# Antibody Fv mutants against a TubC docking domain protein

The target is a TubC N-terminal docking domain-containing protein from Chloroflexota.

Target sequence: MFTNNESKAILKLLISQGISLKLHNEIPVIYSKKKVDPELLRIAKKYREGIARILIDEKKSVYKKYKIAQNTEKKFYKIILEEKFNMKLQ

Starting Fv, with heavy and light chains each numbered sequentially: VH: QVQLVQSGAEVKKPGASVKVSCKASGYTSTDNFYHWVRQAPGQGLEWMGRILVLVNETKYAPRLQDRVTMTRDTSTSTVYMELSSLRSEDTAVYYCARTDLPSSKGGPPKLYWGQGTTVTVSS VL: DVVMTQSPLSLPVTLGQPASISCKSSQSLLSSGGVNYLNWFQQRPGQSPRRLIYKASNRASGVPDRFSGSGSGTDFTLKISRVEAEDVGVYYCMQSLYEYYTFGQGTRLEIK

In silico complex, binder last:
């Protein structure tokens, strides 16, 4: 529906506003410590599919790094995969 | 500090179109909503719509959706509102207003208004 | 459409006395996060509007503390504790919770 560049711009905007995005069952989920402006929620919903594509690609990239990483670096990628991408890792 | 400067007054005949510009001065922020609000003589304020400049995303009041178009030119920091098929009841002062998005810094949201543009539609 | 209804529409006030303006919304303006997205604007004669109050009760920058907003859900009030000559103008409430923003019809404040 929207270009990859448009979805990246919106994702970057949301992050700049203190909004974290996680991936649950390939669906973006909004996480924020502060209350989110209703306009930002509507925009996030509108670009949801494009944001999901971006997050899925990030998940794949981080998983590849996790598989070859060792020690402290492997623990770092494991945390990202479990917390941001809701993976269950051994 | 941000200032919004609108284009000059317009006199139009019914059935014509008008395009009003709103140019921002200041270089500190580009990710904002611009709203258009009009006011007929002796009447209240009417919200017409808004544009998010970042991705050219628009939302228009349903009463005006078929006749209003909002656009932007990021190279000149200018937004435009075009209203077509003008009628005498479109005679009004047209305001642009810019809303800064809340930031991680907190603080009160800023809202800037243009000086208004008078559009007169008469035979 | 979310209908915003102000009362009174005309408000003559003696200098130095308090003023109160009511705004009622046809739908609740209380978000799921517990924030009321109700704004108050002032328009002095011949000028562009200016925001006085945002999120029902927060004064915008540079607004004197004699202005205060209150209310929640569908019922909101703007109060001026002591009216000054510079307060002459029209006051509008506006909801910014829903997709299409709407203004009240305005309250004209005049000095008796």
């Amino acid at each position: 529906m929207f270009t990859n560049n448009e979805s990246k711009a919106i994702l970057k905007l949301l992050i700049s506003q203190g909004i974290s995005l996680k991936l649950h069952n390939e669906i973006p989920v909004i996480y924020s410590k502060k209350k989110v402006d209703p306009e930002l929620l509507r925009i996030a919903k509108k670009y949801r599919e494009g944001i999901a594509r971006i997050l899925i690609d990030e998940k794949k990239s981080v998983y590849k790094k996790y598989k070859i990483a060792q020690n402290t670096e492997k623990k770092f990628y494991k945390i990202i995969l479990e917390e941001k991408f809701n993976m269950k890792l051994q | 500090q941000v200032q919004l400067v609108q284009s000059g007054a317009e006199v139009k005949k019914p059935g014509a179109s008008v395009k009003v510009s709103c140019k921002a001065s200041g270089y500190t922020s580009t990710d904002n909503f611009y709203h258009w609000v009009r006011q007929a003589p002796g009447q209240g304020l009417e919200w017409m719509g808004r544009i998010l400049v970042l991705v050219n995303e628009t939302k228009y009041a349903p009463r005006l959706q078929d006749r209003v178009t909002m656009t932007r030119d990021t190279s000149t920091s200018t937004v435009y509102m075009e209203l077509s098929s003008l009628r005498s009841e479109d005679t009004a002062v047209y305001y642009c207003a810019r809303t800064d998005l809340p930031s991680s810094k907190g603080g009160p949201p800023k809202l800037y208004w243009g000086q208004g543009t008078t559009v007169t539609v008469s035979s | 459409d979310v209908v915003m209804t102000q009362s009174p529409l005309s408000l003559p006030v003696t200098l130095g006395q308090p003023a109160s303006i009511s705004c009622k919304s046809s739908q609740s303006l209380l978000s799921s996060g517990g924030v009321n997205y109700l704004n108050w604007f002032q328009q002095r004669p011949g000028q562009s509007p200016r925001r006085l109050i945002y999120k029902a009760s927060n004064r915008a920058s540079g607004v004197p503390d004699r202005f205060s907003g209150s209310g929640s859900g569908t019922d909101f009030t703007l109060k001026i504790s002591r009216v000054e000559a510079e307060d002459v103008g029209v006051y509008y409430c506006m909801q910014s919770l829903y997709e299409y923003y709407t203004f009240g019809q305005g309250t004209r404040l005049e000095i008796k």

All structures here are computed, as is every verdict on whether a mutation strengthens, weakens or preserves binding; nothing is measured.

## Hydrophobic contacts at target Leu13 and Pro38

The first mutant combines heavy N32S and L54I, and the predicted effect is neutral. Heavy position 32, in CDR-H1, makes no consistent contact as either asparagine or serine. In CDR-H2, heavy Leu54 lies against target Ala9 and Leu13, whereas isoleucine keeps only Ala9, a loss that seems tolerable in this pair. The starting design remains the parent, the best design so far and the basis for the next mutant.

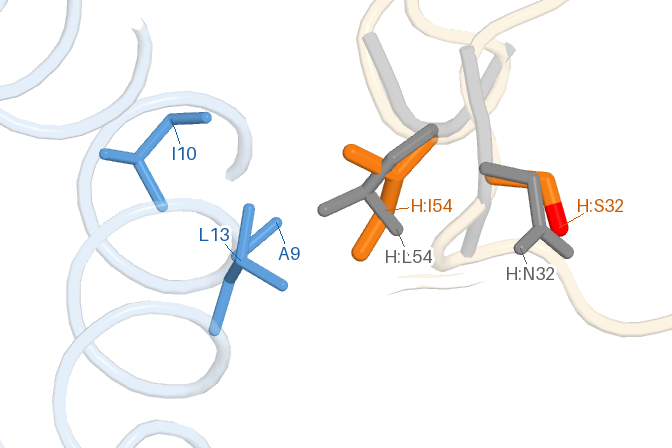
Heavy L54I and N32S with target Ala9, Ile10 and Leu13, showing old side chains in gray, new ones in orange and target residues in blue. Only one of the repeated predictions is pictured each time, with dashes for its possible hydrogen bonds; the text follows the consensus of the predictions, so the two can differ.

With light Y37L and L97I, the Fv is expected to be a far weaker binder. In the parent, light Tyr37 of CDR-L1 and light Leu97 of CDR-L3 both rest on target Pro38, and the Leu97 backbone hydrogen-bonds to target Arg42. The mutant cannot be placed reliably on the target. Reshaping both side chains may spoil the fit around the proline ring, but neither mutation can be blamed alone.

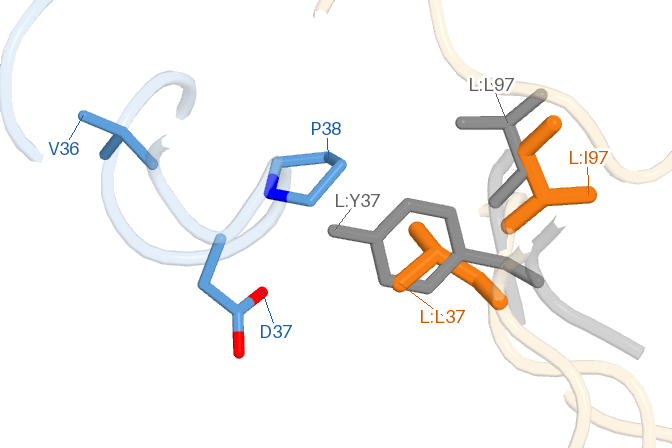
Light Y37L and L97I beside target Val36, Asp37 and Pro38.

Heavy L54W with P102S is inferior by the score. The mutations replace the leucine on target Ala9 and Leu13 and the CDR-H3 proline whose backbone hydrogen-bonds to target Gln17. The modelled complex is too uncertain to show new contacts. Tryptophan may be too bulky for this helix face, although it is not tested separately.

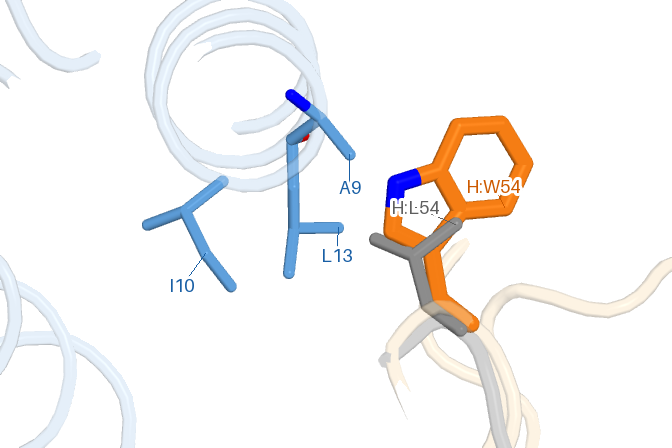
Heavy L54W with target Ala9, Ile10 and Leu13.

## Around target Glu39 and Arg42

For light E99P, in CDR-L3, the predicted effect is positive. Glutamate only grazes target Arg42 and forms no salt bridge, despite its opposite charge, while proline settles against the arginine. Closer contact plausibly accounts for the gain in this parent. The mutant becomes the new parent.

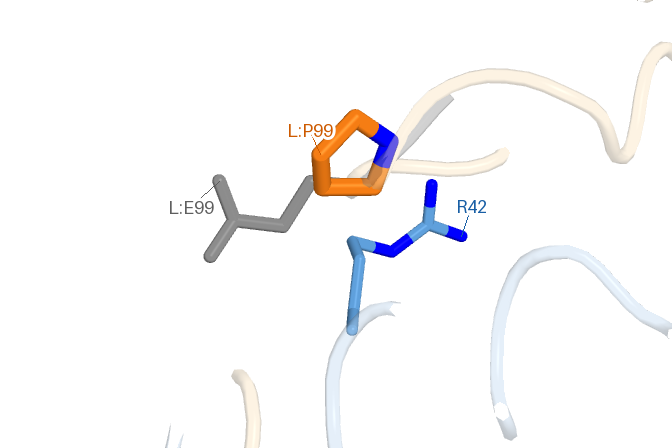
Light E99P next to target Arg42.

Light P99A leaves predicted binding about where it is. Alanine meets target Arg42 as proline does, and heavy Lys59 now brings its positive charge near that arginine. The contact apparently does not require the proline ring or its backbone rigidity. The parent keeps light Pro99.

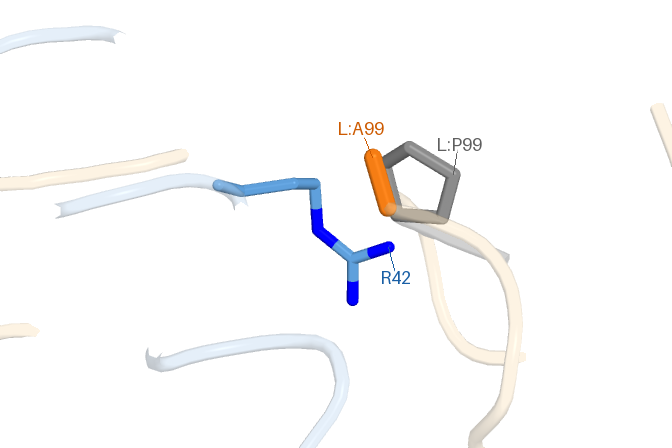
Light P99A next to target Arg42.

Heavy R50K, in CDR-H2, is expected to give a weaker binder. Lysine preserves the salt bridge that arginine makes with target Glu39, but its charge also sits close to target Arg42. Repulsion there, or the loss of arginine's broad guanidinium group, could explain the decline. A new hydrogen bond from heavy Glu57 to target Tyr47 does not make up for it.

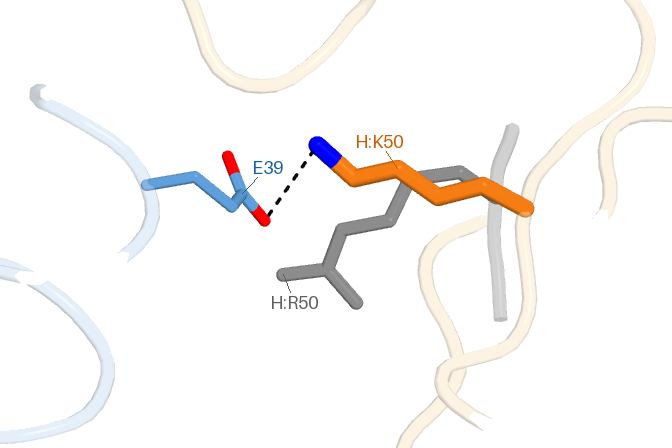
Heavy R50K with target Glu39.

## The target's first helix and the loop around Val36

The heavy D31W mutant is inferior to the parent by the score. In CDR-H1, aspartate contacts target Leu13, while tryptophan spreads across target Lys12, Leu13 and Ser16. Light Tyr101 also gains a hydrogen bond to target Glu39. These added contacts do not explain the result, and they show that covering more surface need not improve a design.

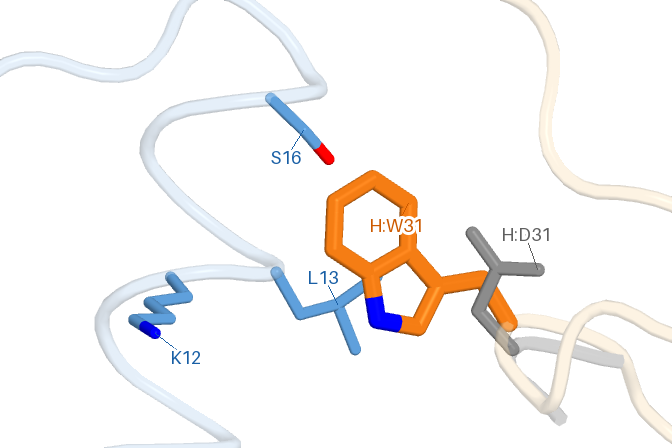
Heavy D31W with target Lys12, Leu13 and Ser16.

Pairing heavy S103A with light Y37W has a positive predicted effect. Heavy residue 103, in CDR-H3, only brushes target Ser16 before and after. Light Trp37 extends the tyrosine's contact with target Pro38 to Val36 and Asp37, and heavy Lys59 gains a salt bridge to target Glu39 while approaching target Arg42. The broader indole ring probably suits this loop, though the pair does not isolate it. Both mutations are carried forward.

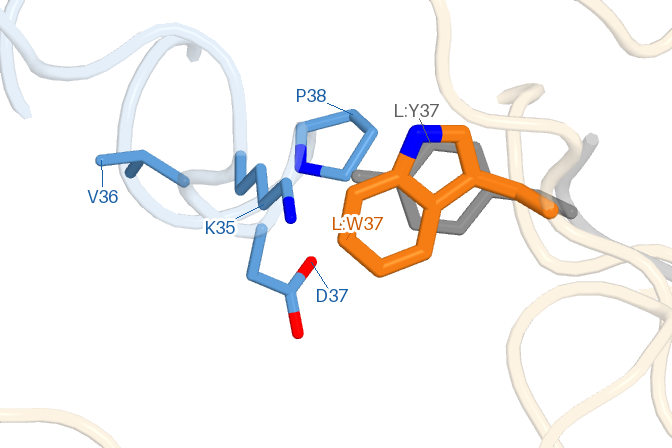
Light Y37W along target Lys35, Val36, Asp37 and Pro38.

## The target helix from Glu39 to Tyr47

A mutant carrying heavy R50L, P102V and S104N is expected to be a weaker binder. Heavy Leu50 still touches target Glu39 but cannot form a salt bridge. Heavy Val102 loses the backbone hydrogen bond to target Gln17 and only skims that helix, and heavy Asn104 loses the serine's backbone-to-backbone bond with target Ser16.

Elsewhere, heavy Leu52 and Glu57 reach target Ile43, and Glu57 gains a hydrogen bond to target Tyr47 while giving up its packing against target Lys46. The lost polar interactions are a likely cause, but their shares cannot be separated.

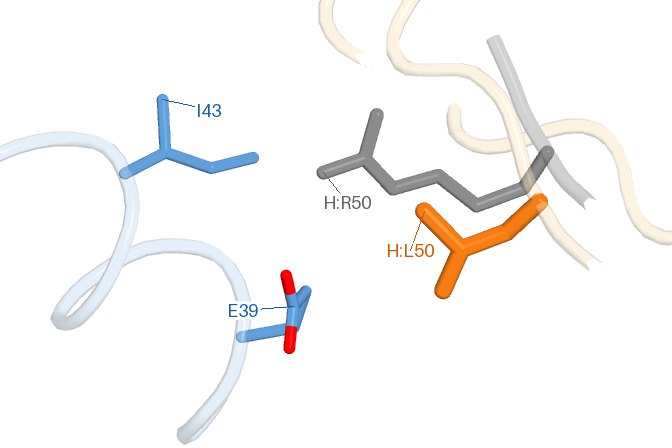
Heavy R50L with target Glu39 and Ile43.

Light P99E, which restores the starting residue, is level with the parent by the score. Glutamate now lies against target Arg42 as proline does, and heavy Glu57 gains contact with target Tyr47. Proline's earlier advantage therefore seems to depend on the surrounding sequence: reaching the arginine may matter more than which residue does so. Light Pro99 stays.

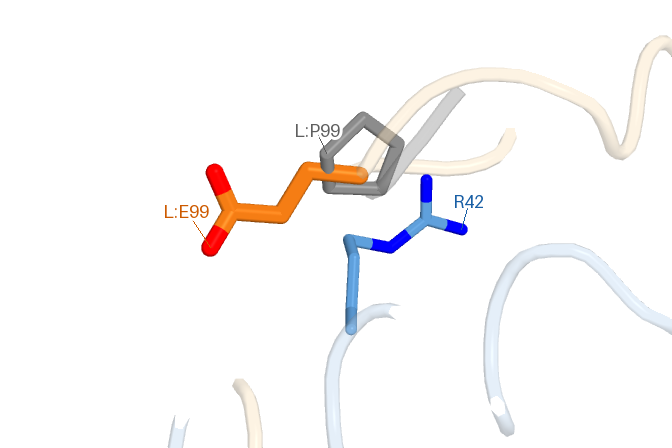
Light P99E next to target Arg42.

Together, heavy N56G, E57D and A103S are superior by the score. Heavy Asp57 keeps the glutamate's packing and salt bridge with target Lys46, and it also lies against target Tyr47 and hydrogen-bonds to it. Heavy residue 56 has no lasting contact in either form, and the restored heavy Ser103 has none either.

The shorter acid may hold its carboxylate where it can serve both target residues, perhaps helped by a flexible glycine next door, but no mutation is isolated here. All three pass into the parent.

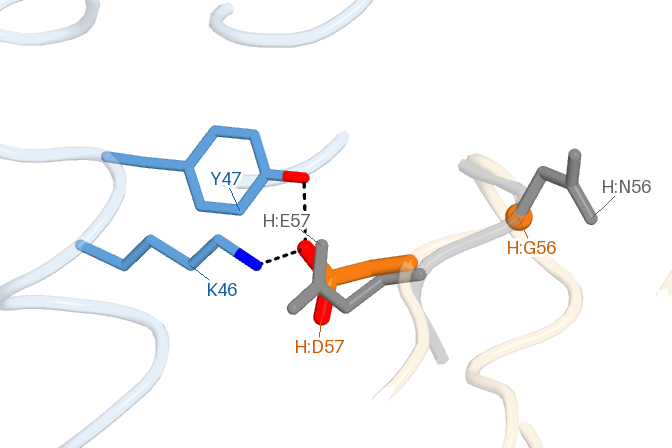
Heavy E57D and N56G with target Lys46 and Tyr47.

## The light-chain edge and the hydrophobic center

Light L97M makes little difference to predicted binding. Methionine gives up the leucine's contact with target Pro38 but retains the backbone hydrogen bond to target Arg42. That bond may be the more important role of this position, at least in a parent where light Trp37 also covers the proline. Leucine is retained.

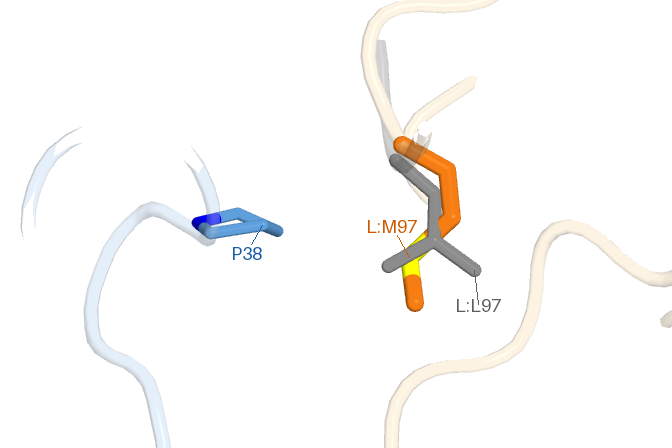
Light L97M beside target Pro38.

With light G33E, in CDR-L1, the Fv is expected to bind about as well as the parent. Glycine has only a glancing contact with target Lys34, whereas glutamate leans on target Lys35. No salt bridge appears, which may be why an acid beside these lysines brings no clear benefit. The parent is unchanged.

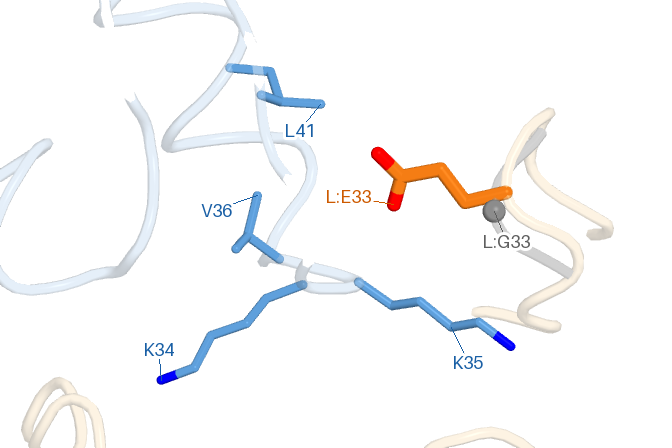
Light G33E with target Lys34, Lys35, Val36 and Leu41.

The predicted effect of heavy L52F with light P99I is strongly negative. Heavy Phe52 keeps the leucine's contact with target Leu13 and adds target Ile43, while light Ile99 still meets target Arg42. Nearby, heavy Phe33 loses target Leu40, heavy Leu54 loses target Ile10, and heavy Asp57 loses its hydrogen bond to target Tyr47.

New contacts from heavy Val55 to target Tyr47 and from heavy Leu101 to target Gln17 do not compensate. The pattern suggests that the larger ring displaces its neighbors, although the light-chain mutation may contribute.

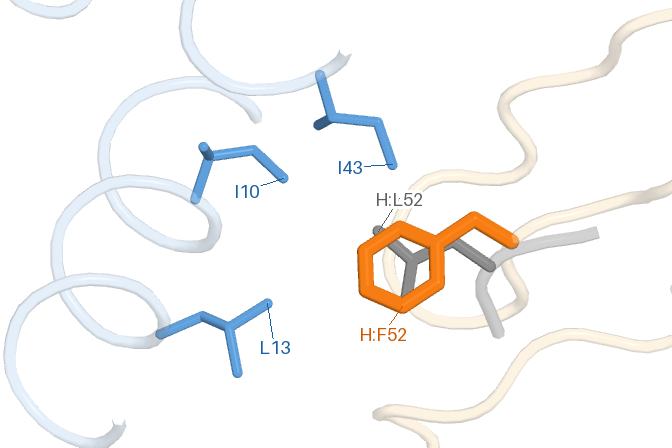
Heavy L52F among target Ile10, Leu13 and Ile43.

Light Y101F, in CDR-L3, is comparable to the parent by the score. Tyrosine makes marginal contact with target Asp37 and Glu39, and phenylalanine makes none that persists. The hydroxyl appears to contribute little, and the mutation is not adopted.

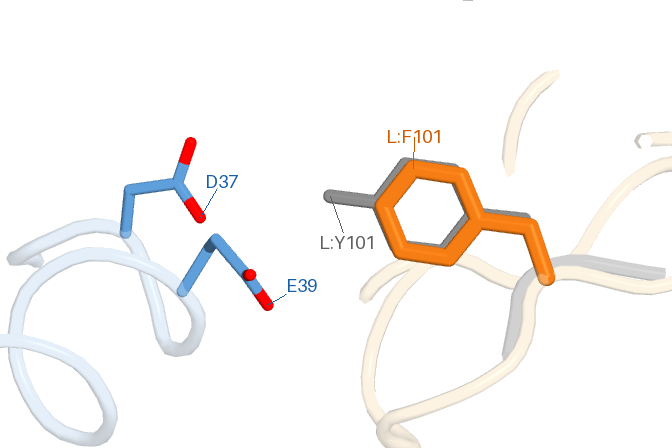
Light Y101F with target Asp37 and Glu39.

## Polar contacts at target Lys46, Gln17 and Lys35

Heavy D57T is expected to produce a much weaker binder. The aspartate's salt bridge to target Lys46 and hydrogen bond to target Tyr47 disappear, along with its packing against both. The Fv is modelled in a different position, with heavy Thr57 against target Tyr31 and Glu83 and hydrogen-bonded to the latter. Since this is a single mutation, it suggests that the carboxylate helps anchor the Fv at its original site.

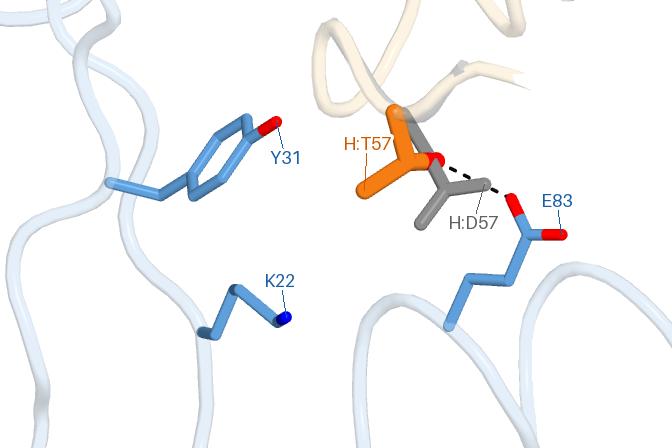
Heavy D57T with target Lys22, Tyr31 and Glu83, the parent superimposed on the mutant's pose.

For heavy P102S plus light G33D, the predicted effect is neutral. Heavy Ser102 loses the backbone hydrogen bond to target Gln17 and keeps only a faint contact, but the backbone of heavy Leu101 now bonds to that glutamine, possibly offsetting the loss. Light Asp33 rests against target Lys35, as glutamate does, in place of glycine's slight touch on target Lys34. Neither mutation is kept.

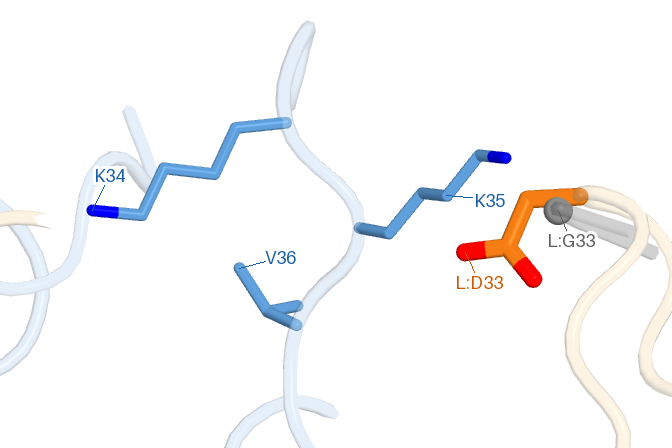
Light G33D with target Lys34, Lys35 and Val36.

Heavy D57I with light G33D is far inferior by the score. No dependable placement emerges, so new contacts cannot be read. Isoleucine can supply neither the salt bridge to target Lys46 nor the side-chain hydrogen bond to target Tyr47. Because light G33D is tolerated in the preceding pair and heavy D57T alone is very damaging, losing heavy Asp57 is the likelier cause.

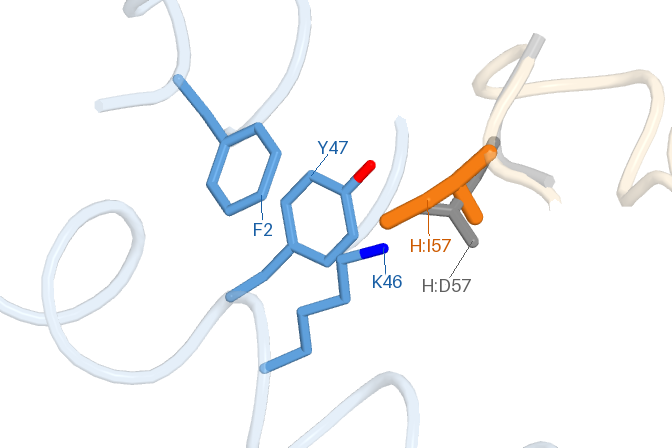
Heavy D57I with target Phe2, Lys46 and Tyr47, the mutant superimposed on the parent's pose.

## The whole interface

The best design of the series carries heavy N56G and E57D with light Y37W and E99P. It is expected to be a far stronger binder than the start, and its interface is predicted with confidence.

Final sequence: VH: QVQLVQSGAEVKKPGASVKVSCKASGYTSTDNFYHWVRQAPGQGLEWMGRILVLVGDTKYAPRLQDRVTMTRDTSTSTVYMELSSLRSEDTAVYYCARTDLPSSKGGPPKLYWGQGTTVTVSS VL: DVVMTQSPLSLPVTLGQPASISCKSSQSLLSSGGVNWLNWFQQRPGQSPRRLIYKASNRASGVPDRFSGSGSGTDFTLKISRVEAEDVGVYYCMQSLYPYYTFGQGTRLEIK

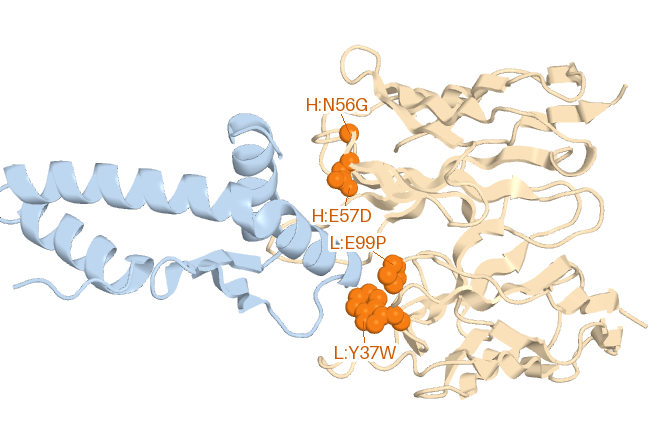
The final complex, with the target pale blue, the Fv pale orange and side chains that differ from the start as orange spheres.

The predictions favor a hydrophobic center in which heavy Phe33, Leu52, Leu54, Val55 and Leu101 cover target Ala9, Ile10, Leu13, Leu40 and Ile43. Medium-sized aliphatic side chains suit heavy positions 52 and 54. Large aromatics are best avoided there and at heavy 31, although only position 31 is tested alone.

Beside this center, they favor matched charges: an acid at heavy 57 for target Lys46 and Tyr47, best as aspartate next to heavy Gly56, and arginine at heavy 50 for target Glu39, supported by heavy Lys59. Avoid uncharged replacements at either 50 or 57. At 50, even lysine falls short.

On the light chain, the favored arrangement is a broad aromatic at 37 over target Val36 to Pro38, with a backbone hydrogen bond from 97 and a side chain such as proline or alanine at 99, both meeting target Arg42. Leucine at light 37 combined with isoleucine at light 97 should be avoided. Light positions 33 and 101 accept the substitutions tried, with no predicted gain.